Designing a minibinder against a class II aldolase/adducin domain

The surface this binder covers is a patchwork of loops, strands and helices, where leucines and a phenylalanine lie beside a cluster of histidines. It belongs to a class II aldolase/adducin N-terminal domain-containing protein from the leotiomyceta fungi. The 70-residue binder lays its first helix across this surface and rests its strands alongside.

Target sequence: MAPSAISPSTQETQPTPMSKPALPRSSNNEIQKKQKTPLEMISQGVSLPGIPTHPTFALHRQWMLEHMAIAFRVFARKGYTEGMSGHISTAACHTHSPAGKAWSTFARPLEMLNQDVTYFYGSAQAVYPDFGGVVFTAEEGERLAAALGSQGKGMILRNHGLLTVGSTVDEAAYLYTLMERSCEVQLLVEAAAANGVEKVFVPEESARYTFEMASDPEALYWEFQPDLEWEEHCSGGAHRL

Starting binder: MKLTFEEKKEQIELVFGMESTVYKVMKEFKSPVKSYFMDVRGYLHLFFKNGKQAVLYLDENGEFEYEKIN

Co-folded model of the target and the binder:
Amino acid sequence: MAPSAISPSTQETQPTPMSKPALPRSSNNEIQKKQKTPLEMISQGVSLPGIPTHPTFALHRQWMLEHMAIAFRVFARKGYTEGMSGHISTAACHTHSPAGKAWSTFARPLEMLNQDVTYFYGSAQAVYPDFGGVVFTAEEGERLAAALGSQGKGMILRNHGLLTVGSTVDEAAYLYTLMERSCEVQLLVEAAAANGVEKVFVPEESARYTFEMASDPEALYWEFQPDLEWEEHCSGGAHRL
Amino acid sequence: MKLTFEEKKEQIELVFGMESTVYKVMKEFKSPVKSYFMDVRGYLHLFFKNGKQAVLYLDENGEFEYEKIN
Repeated sequence: MAPSAISPSTQETQPTPMSKPALPRSSNNEIQKKQKTPLEMISQGVSLPGIPTHPTFALHRQWMLEHMAIAFRVFARKGYTEGMSGHISTAACHTHSPAGKAWSTFARPLEMLNQDVTYFYGSAQAVYPDFGGVVFTAEEGERLAAALGSQGKGMILRNHGLLTVGSTVDEAAYLYTLMERSCEVQLLVEAAAANGVEKVFVPEESARYTFEMASDPEALYWEFQPDLEWEEHCSGGAHRL
Repeated sequence: MKLTFEEKKEQIELVFGMESTVYKVMKEFKSPVKSYFMDVRGYLHLFFKNGKQAVLYLDENGEFEYEKIN
């Protein structure tokens, strides 16, 4: 089954460099609008490919499973899955990674502290306010999905960890790395603020614009490819065995 | 591109269902997990500190099951 994507609104104040190739897309009316896609905007003068397409469902499914297996290895190498605390599907990532777990004890959204966290601007982030322990029910699945909401990309799970979702596992995994890093930054900033160093936030209009311009499933897919390629290099393709 | 609500719910249920099932197997095997990995077929391989092994998978009804290896 092919996932679908959200095209949220943001204002861009700081360009994000990209070096990934672009994949041709099927023609549609959006191409006729003459406005650059987020991927094109961040690549400036270099066409980067989109998410690969596949001629059959079976090939698409195999591709998703391979990327899921590699994402597991990437997360293990980053230290997110220590002690069996990381699980990845074809479009979602959940771990008890250190910074996300720590921030989750405050049950508060991430503040707009820098460009990275703007990927979670507004409705793109959520907080799940309940702790259910180790037992999971279908009813909790419903509540988690509802708390994430239609625009949600990442969620802080009170006293638990982080969850990200994307149109691809690659998008979800990259967003996870951003959310974990953003939690780490938030914790550092809180410690400094407690000692009298005042915060300065990305202005609201700039955060929204940056989110709108940069939070694109194809761009986020390509942001994950360096980690994926590095893992293939390091493991010699062992994920395929 | 954007997941529908139902697609998001399915993905959430998969990741948390896996987590919950691993805890059930830990309880049954009376051992913490030593290591684990996901293979390219979507099977989760569990290696327990007491030397036991299991493979988690989804059955034909979409429910998590496991098979003891030893």

All structures and outcomes here come from computation, not from experiment. Each round makes one replacement in the working design, the best binder so far, and is judged against it.

Round 1. Say we engineer D39V into the binder: gain, loss or no real change in predicted binding? Prediction: loss. Binder Asp39, on the first strand, only grazes target Ala69, and valine only grazes target Leu241. Next door, binder Val40 loses touch with target His239. Such marginal contacts do little to explain the drop. We keep aspartate.

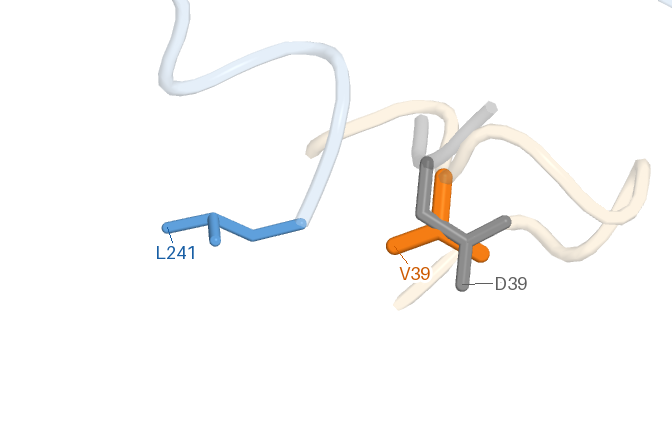
D39V near target Leu241, with the old side chain in gray, the new one in orange and target residues in blue. Dashes in these pictures mark polar contacts in a single prediction; a bond that most other predictions lack is treated as absent in the text.

Round 2. Should we prioritize Y23K when choosing which binders to make? Prediction: no particular reason, as binding is about the same. Binder Tyr23, in the first helix, lies against target Met84 and Val134, whereas lysine finds no lasting partner. Binder Ser20 also loses its hydrogen bond to the backbone of target Val134. The ring appears dispensable, but with nothing gained, tyrosine stays.

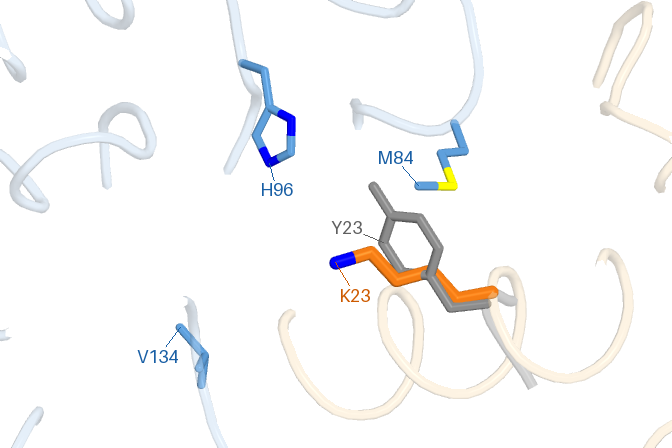
Y23K with target Met84, His96 and Val134.

Round 3. Does M1W reduce the binder's predicted hold on the target? Prediction: no, the hold is essentially unaffected. The binder's first residue hydrogen-bonds through its backbone to target Ser167, which either side chain allows. Tryptophan adds contact with target Pro217 and the binder settles differently, with no clear benefit. Methionine remains.

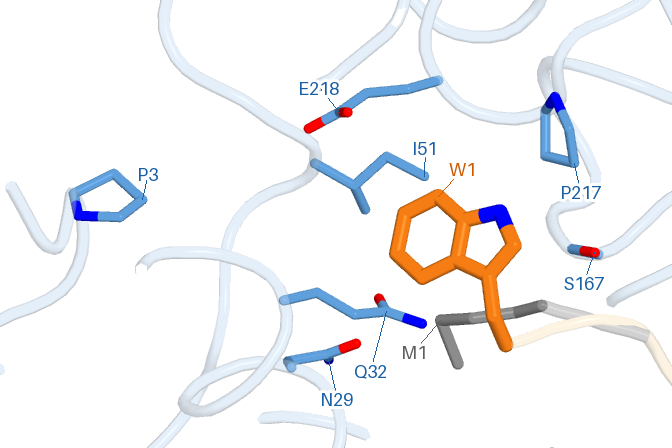
M1W among target residues including Ser167, Pro217 and Glu218.

Round 4. Suppose we build in L3I: does predicted binding rise, fall or hold steady? Prediction: it holds steady. In the binder's opening loop, Leu3 rests against target Gly166 and Ser167. Isoleucine still meets the first and makes a backbone hydrogen bond to the second. The two similar hydrophobic side chains seem interchangeable here, and we keep leucine.

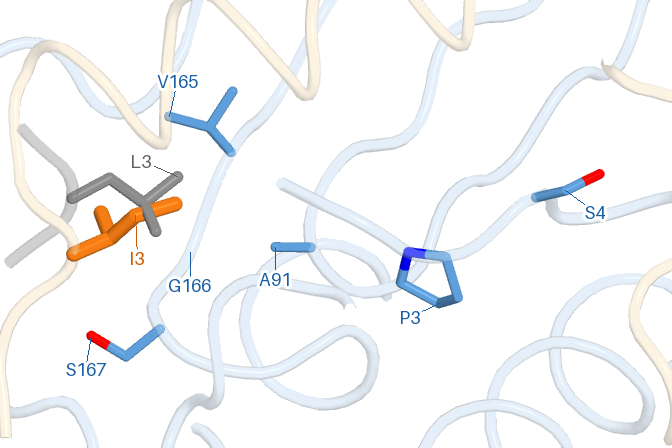
L3I with nearby target residues, including Gly166 and Ser167.

Round 5. Does Y36K deserve priority among the binders we might make? Prediction: yes, binding rises. Binder Tyr36, on the first strand, touches target Phe72, Thr81, Met84 and Gly86 and hydrogen-bonds to the backbone at Thr81 and Gly86. Lysine still touches target Phe72 and Thr81, but bonds to the backbone at Gly83, Ser85 and Gly86. Its flexible chain and charged tip probably suit this loop's carbonyl oxygens better than a single hydroxyl on a rigid ring. Binder Glu19 also gains a bond to target Gly86 while losing one to His160. Y36K enters the working design.

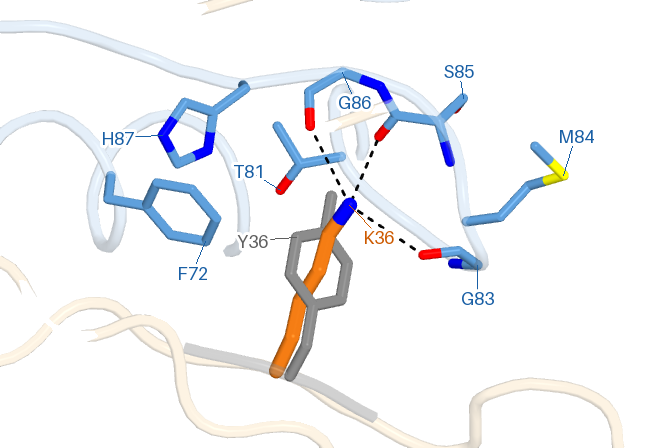
Y36K beside target Phe72, Thr81 and the loop from Gly83 to His87.

Round 6. Would G42K loosen the binder's predicted grip? Prediction: yes, the grip is far weaker. Binder Gly42, on the second strand, lightly brushes target Leu65 and Met68, while lysine makes no persistent contact. The binder moves, its Val15 leaves target His87 and Ile88, and its Lys9 loses a salt bridge to target Glu142. Perhaps there is no room for a long side chain, or the strand needs glycine's backbone freedom. Glycine stays.

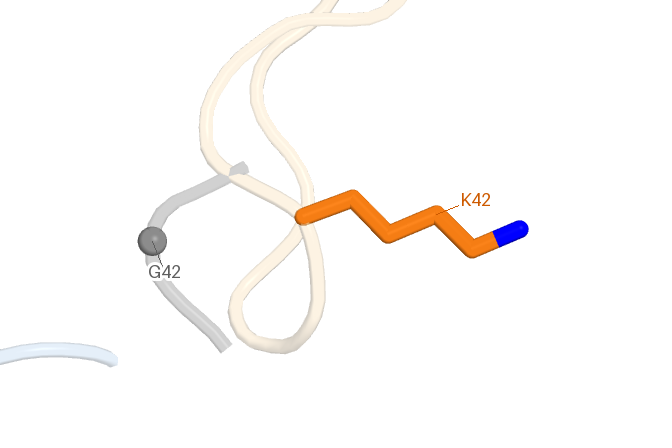
G42K, with the old binder laid onto the new pose and no target residue near enough to draw.

Round 7. Say we introduce V40T: gain, loss or no real change in modelled binding? Prediction: no real change. Binder Val40 sits in a loop against target Glu66, His239 and Arg240. Threonine, similar in shape, keeps the first two and makes a backbone hydrogen bond to target Gln62. These polar surroundings seem to accept a hydroxyl as readily as a methyl group. We retain valine.

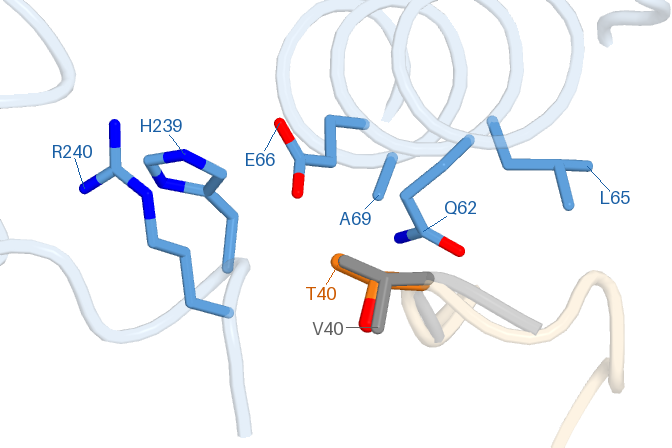
V40T with target residues including Gln62, Glu66, His239 and Arg240.

Round 8. Should Y23S move up our queue of binders to make? Prediction: no particular reason, since binding hardly changes. Serine keeps tyrosine's contact with target Met84 but not with Val134, and binder Glu19 regains its bond to target His160. With lysine and serine both tolerated, this helix position evidently needs no aromatic ring. Tyrosine stays.

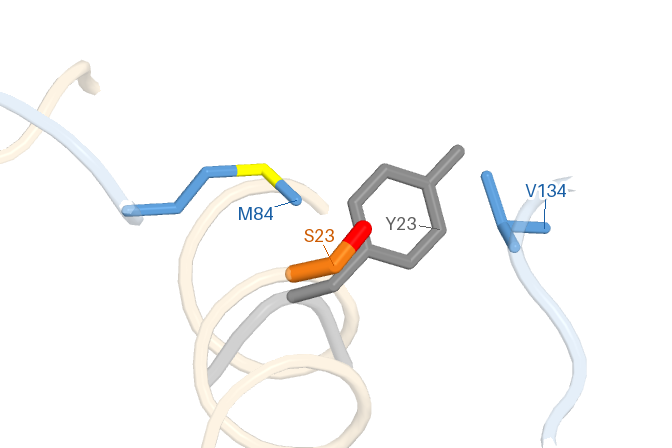
Y23S beside target Met84 and Val134.

Round 9. Does V40A weaken the computed hold on the target? Prediction: no, the hold is much the same. Alanine gives up valine's contacts with target Glu66 and His239, keeps Arg240, and uses its backbone to hydrogen-bond with target Gln62 and Leu241. Those bonds may offset the lost bulk. The working design is unchanged.

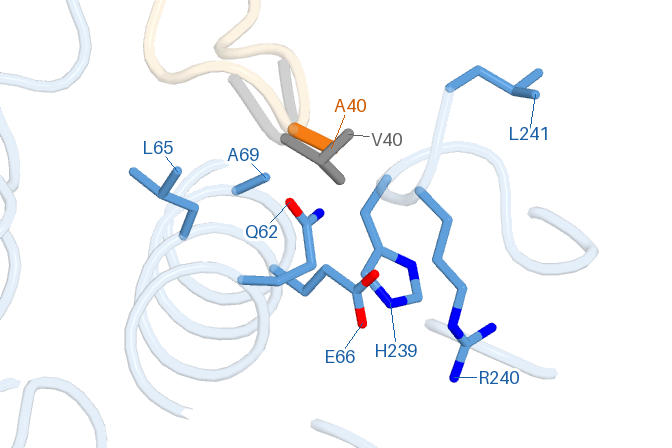
V40A with target residues including Gln62, Arg240 and Leu241.

Round 10. If we put Q11P into the binder, what happens to predicted binding? Prediction: a large loss. Binder Gln11, in the first helix, hydrogen-bonds to target Ser89 and the backbone of Ala91. Proline touches target Ala91 but makes neither bond, and the binder shifts, losing the salt bridge from its Lys9 to target Glu142. Lacking a backbone NH, proline probably distorts the helix as well. We keep glutamine.

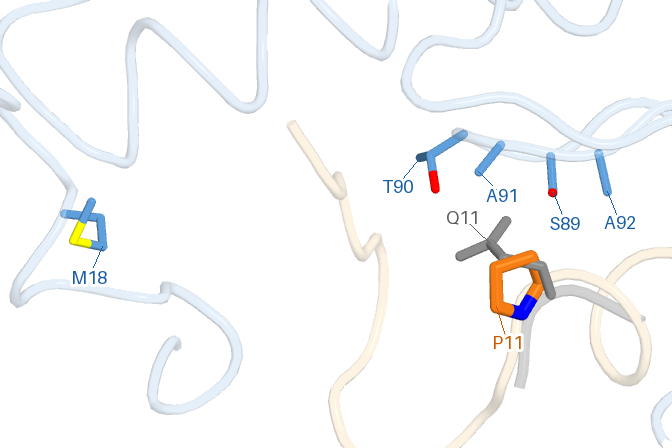
Q11P with target residues including Ser89, Thr90, Ala91 and Ala92.

Round 11. Is M26Q one to prioritize? Prediction: yes, binding improves. Binder Met26, late in the first helix, leans on target Met84, which the more polar glutamine merely skims. The new contacts lie elsewhere, on the target's N-terminal tail: binder Glu10 hydrogen-bonds to the backbone of target Ser9, binder Leu14 meets target Pro8, and binder Met18 meets target Ile6. These may account for the gain, although the contacts do not show how glutamine brings them about. M26Q joins Y36K in the working design.

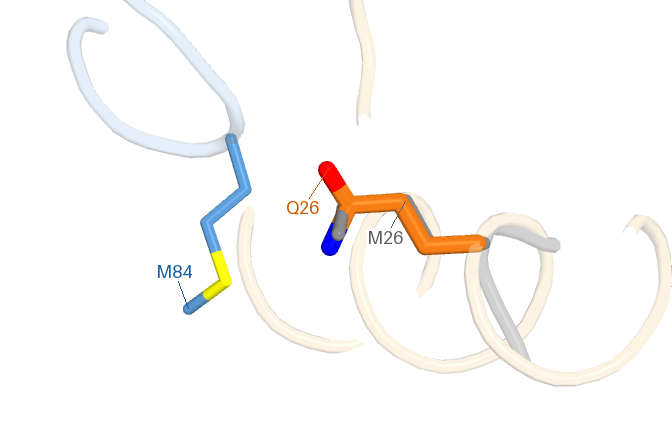
M26Q beside target Met84.

Round 12. Does M18Q cost the binder any of its predicted grip? Prediction: no, the grip is about the same. Binder Met18, in the first helix, touches target Ile6 and His87. Glutamine leaves target Ile6 but adds hydrogen bonds to His87 and the backbone of Ile88, while binder Glu10 and Leu14 lose tail contacts. The polar gains seem to balance the losses. Methionine stays.

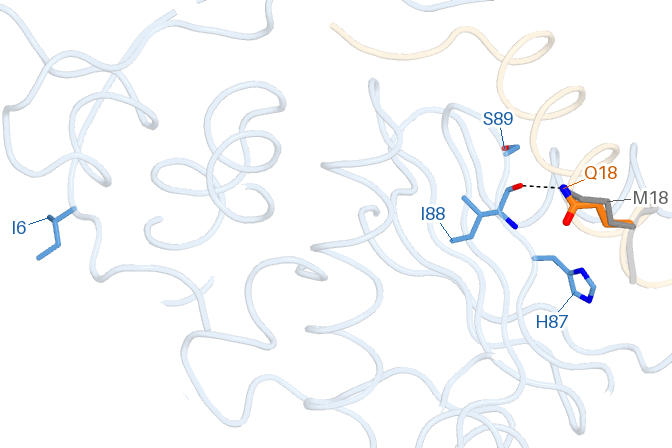
M18Q with target Ile6, His87, Ile88 and Ser89.

Round 13. Say we engineer in M1L: is predicted binding better, worse or unchanged? Prediction: essentially unchanged. Binder Met1 now touches target Thr16, and leucine lies instead against target Ser167, Pro217 and Glu218. The backbone bond to target Ser167 persists, as it does with tryptophan, suggesting that the choice of hydrophobic side chain matters little. We keep methionine.

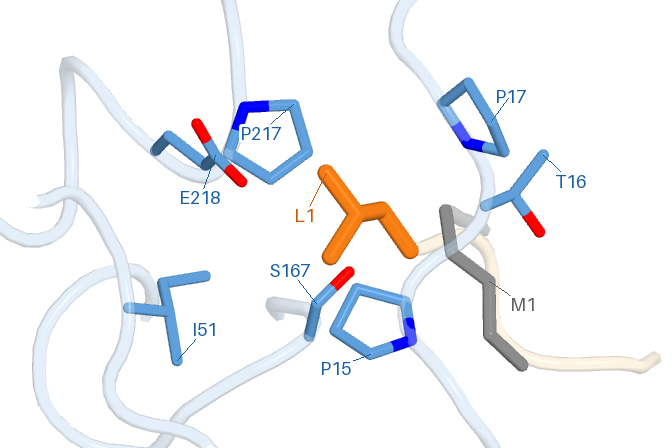
M1L among target residues including Thr16, Ser167, Pro217 and Glu218.

Round 14. Should we put L58F ahead of other candidates? Prediction: no, binding falls. Binder Leu58, on the third strand, pairs backbone to backbone with target Ser4 and nestles against Ser4 and Ile6. Phenylalanine keeps none of this, and binder Glu10 and Leu14 lose tail contacts too. The larger, flatter ring probably fits poorly where the tail lies along the binder. Leucine remains.

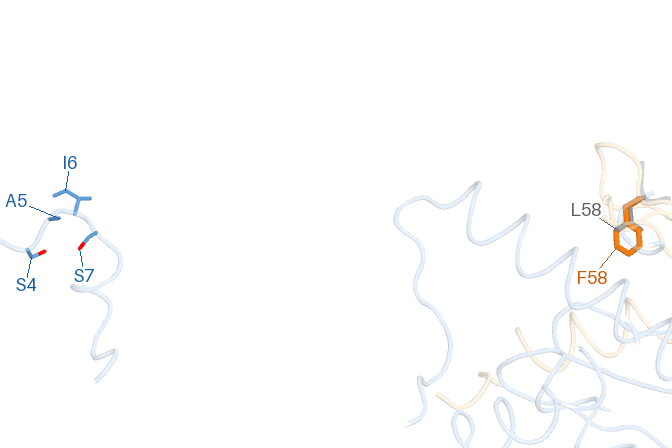
L58F with target Ser4, Ala5, Ile6 and Ser7.

Round 15. Does K2T diminish the modelled hold? Prediction: no, the hold is largely unaffected. Binder Lys2, in the opening loop, rests against target Gln151, whereas the shorter threonine only grazes target Ser167. Neither lysine's reach nor its charge appears important at this edge. Lysine stays.

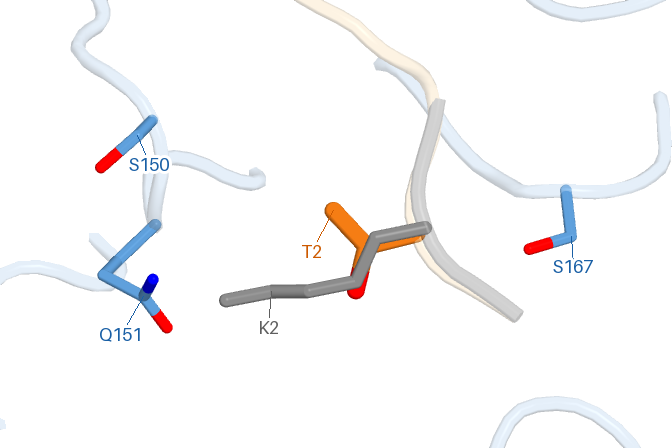
K2T with target Ser150, Gln151 and Ser167.

Round 16. Suppose we try Q11S: gain, loss or no real change in predicted binding? Prediction: loss. Serine preserves glutamine's hydrogen bonds to target Ser89 and Ala91 and adds one to the backbone of Ala92. It no longer touches target Pro8, however, and neither do binder Glu10 and Leu14. Hydrogen bonding alone seems insufficient, so glutamine's length or its greater preference for helices may also count. We retain it.

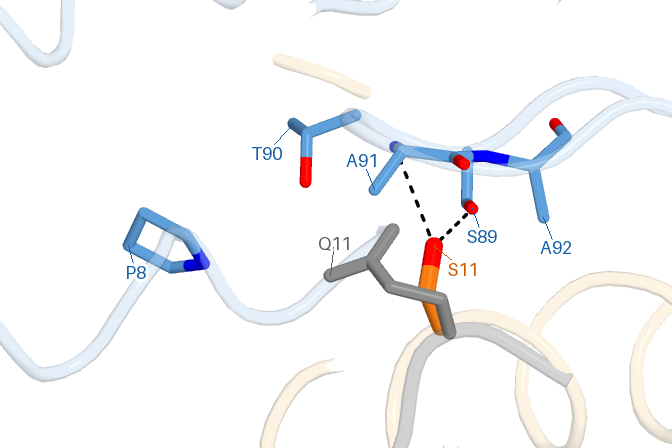
Q11S with target Pro8 and the stretch from Ser89 to Ala92.

Round 17. Would we give V15T priority? Prediction: no, binding declines. Binder Val15, midway along the first helix, is surrounded by target His87, Ile88, Ser89, Ala92 and His94. Threonine stays against target His87 and hydrogen-bonds to Ser89 but loses the other packing, and some tail contacts go too. The swap that is harmless at binder position 40 probably costs more here because this enclosed site prefers a nonpolar group. Valine stays.

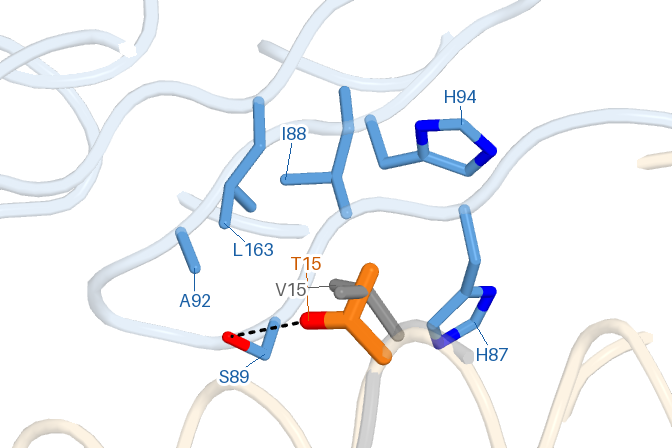
V15T among target His87, Ile88, Ser89, Ala92, His94 and Leu163.

Round 18. Does E13D reduce the binder's predicted hold? Prediction: no, the hold is about the same. Binder Glu13, in the first helix, touches target Phe136, and the shorter aspartate does likewise with the same charge. Binder Lys9 loses its salt bridge to target Glu142 and meets Gly141, so that bridge may be dispensable. We keep glutamate.

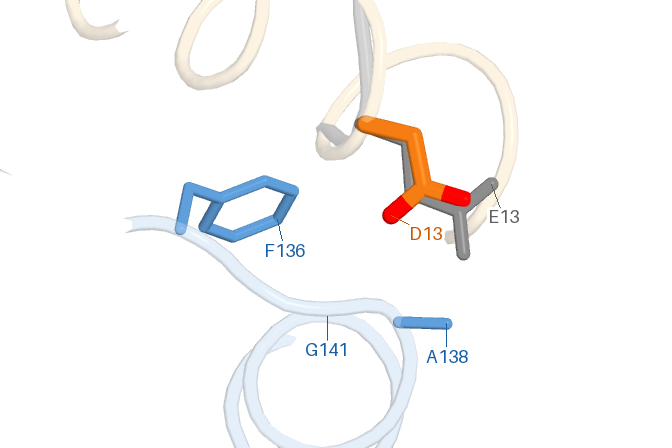
E13D with target Phe136, Ala138 and Gly141.

The best design overall carries Y36K and M26Q. It is predicted to bind far better than the starting binder, and its interface is modelled with confidence.

Final binder: MKLTFEEKKEQIELVFGMESTVYKVQKEFKSPVKSKFMDVRGYLHLFFKNGKQAVLYLDENGEFEYEKIN

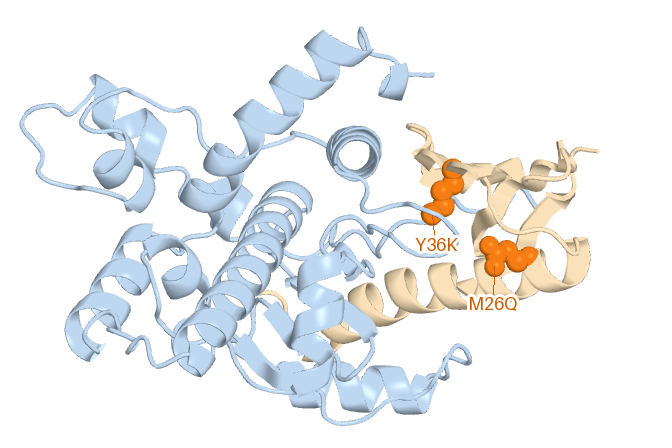
The final complex, with the target in pale blue, the binder in pale orange and the side chains that differ from the start as orange spheres.

So what does this target want? The predictions favor a first helix with a nonpolar center and well-placed polar neighbors. Binder Val15 fills the site around target Ile88 and Ala92, and binder Gln11 reaches target Ser89, Ala91 and Pro8. Binder Ile12 and Phe16 cover target Leu144 and Leu163, while binder Glu19 hydrogen-bonds to target His94, His96 and His160. These last three binder positions are never varied, so their importance is inferred from contacts alone.

Beyond that center, the predictions favor lysine at binder position 36, facing the target's loop backbone, and glutamine over methionine at 26. They also favor leucine at binder position 58 and glycine at 42, both of which pair with the backbone of the target's tail in the final model. Binder positions 1, 2, 3, 13, 18, 23 and 40 tolerate the alternatives tried. On these predictions, the binder should avoid proline or serine at 11, threonine at 15, valine at 39, lysine at 42 and phenylalanine at 58.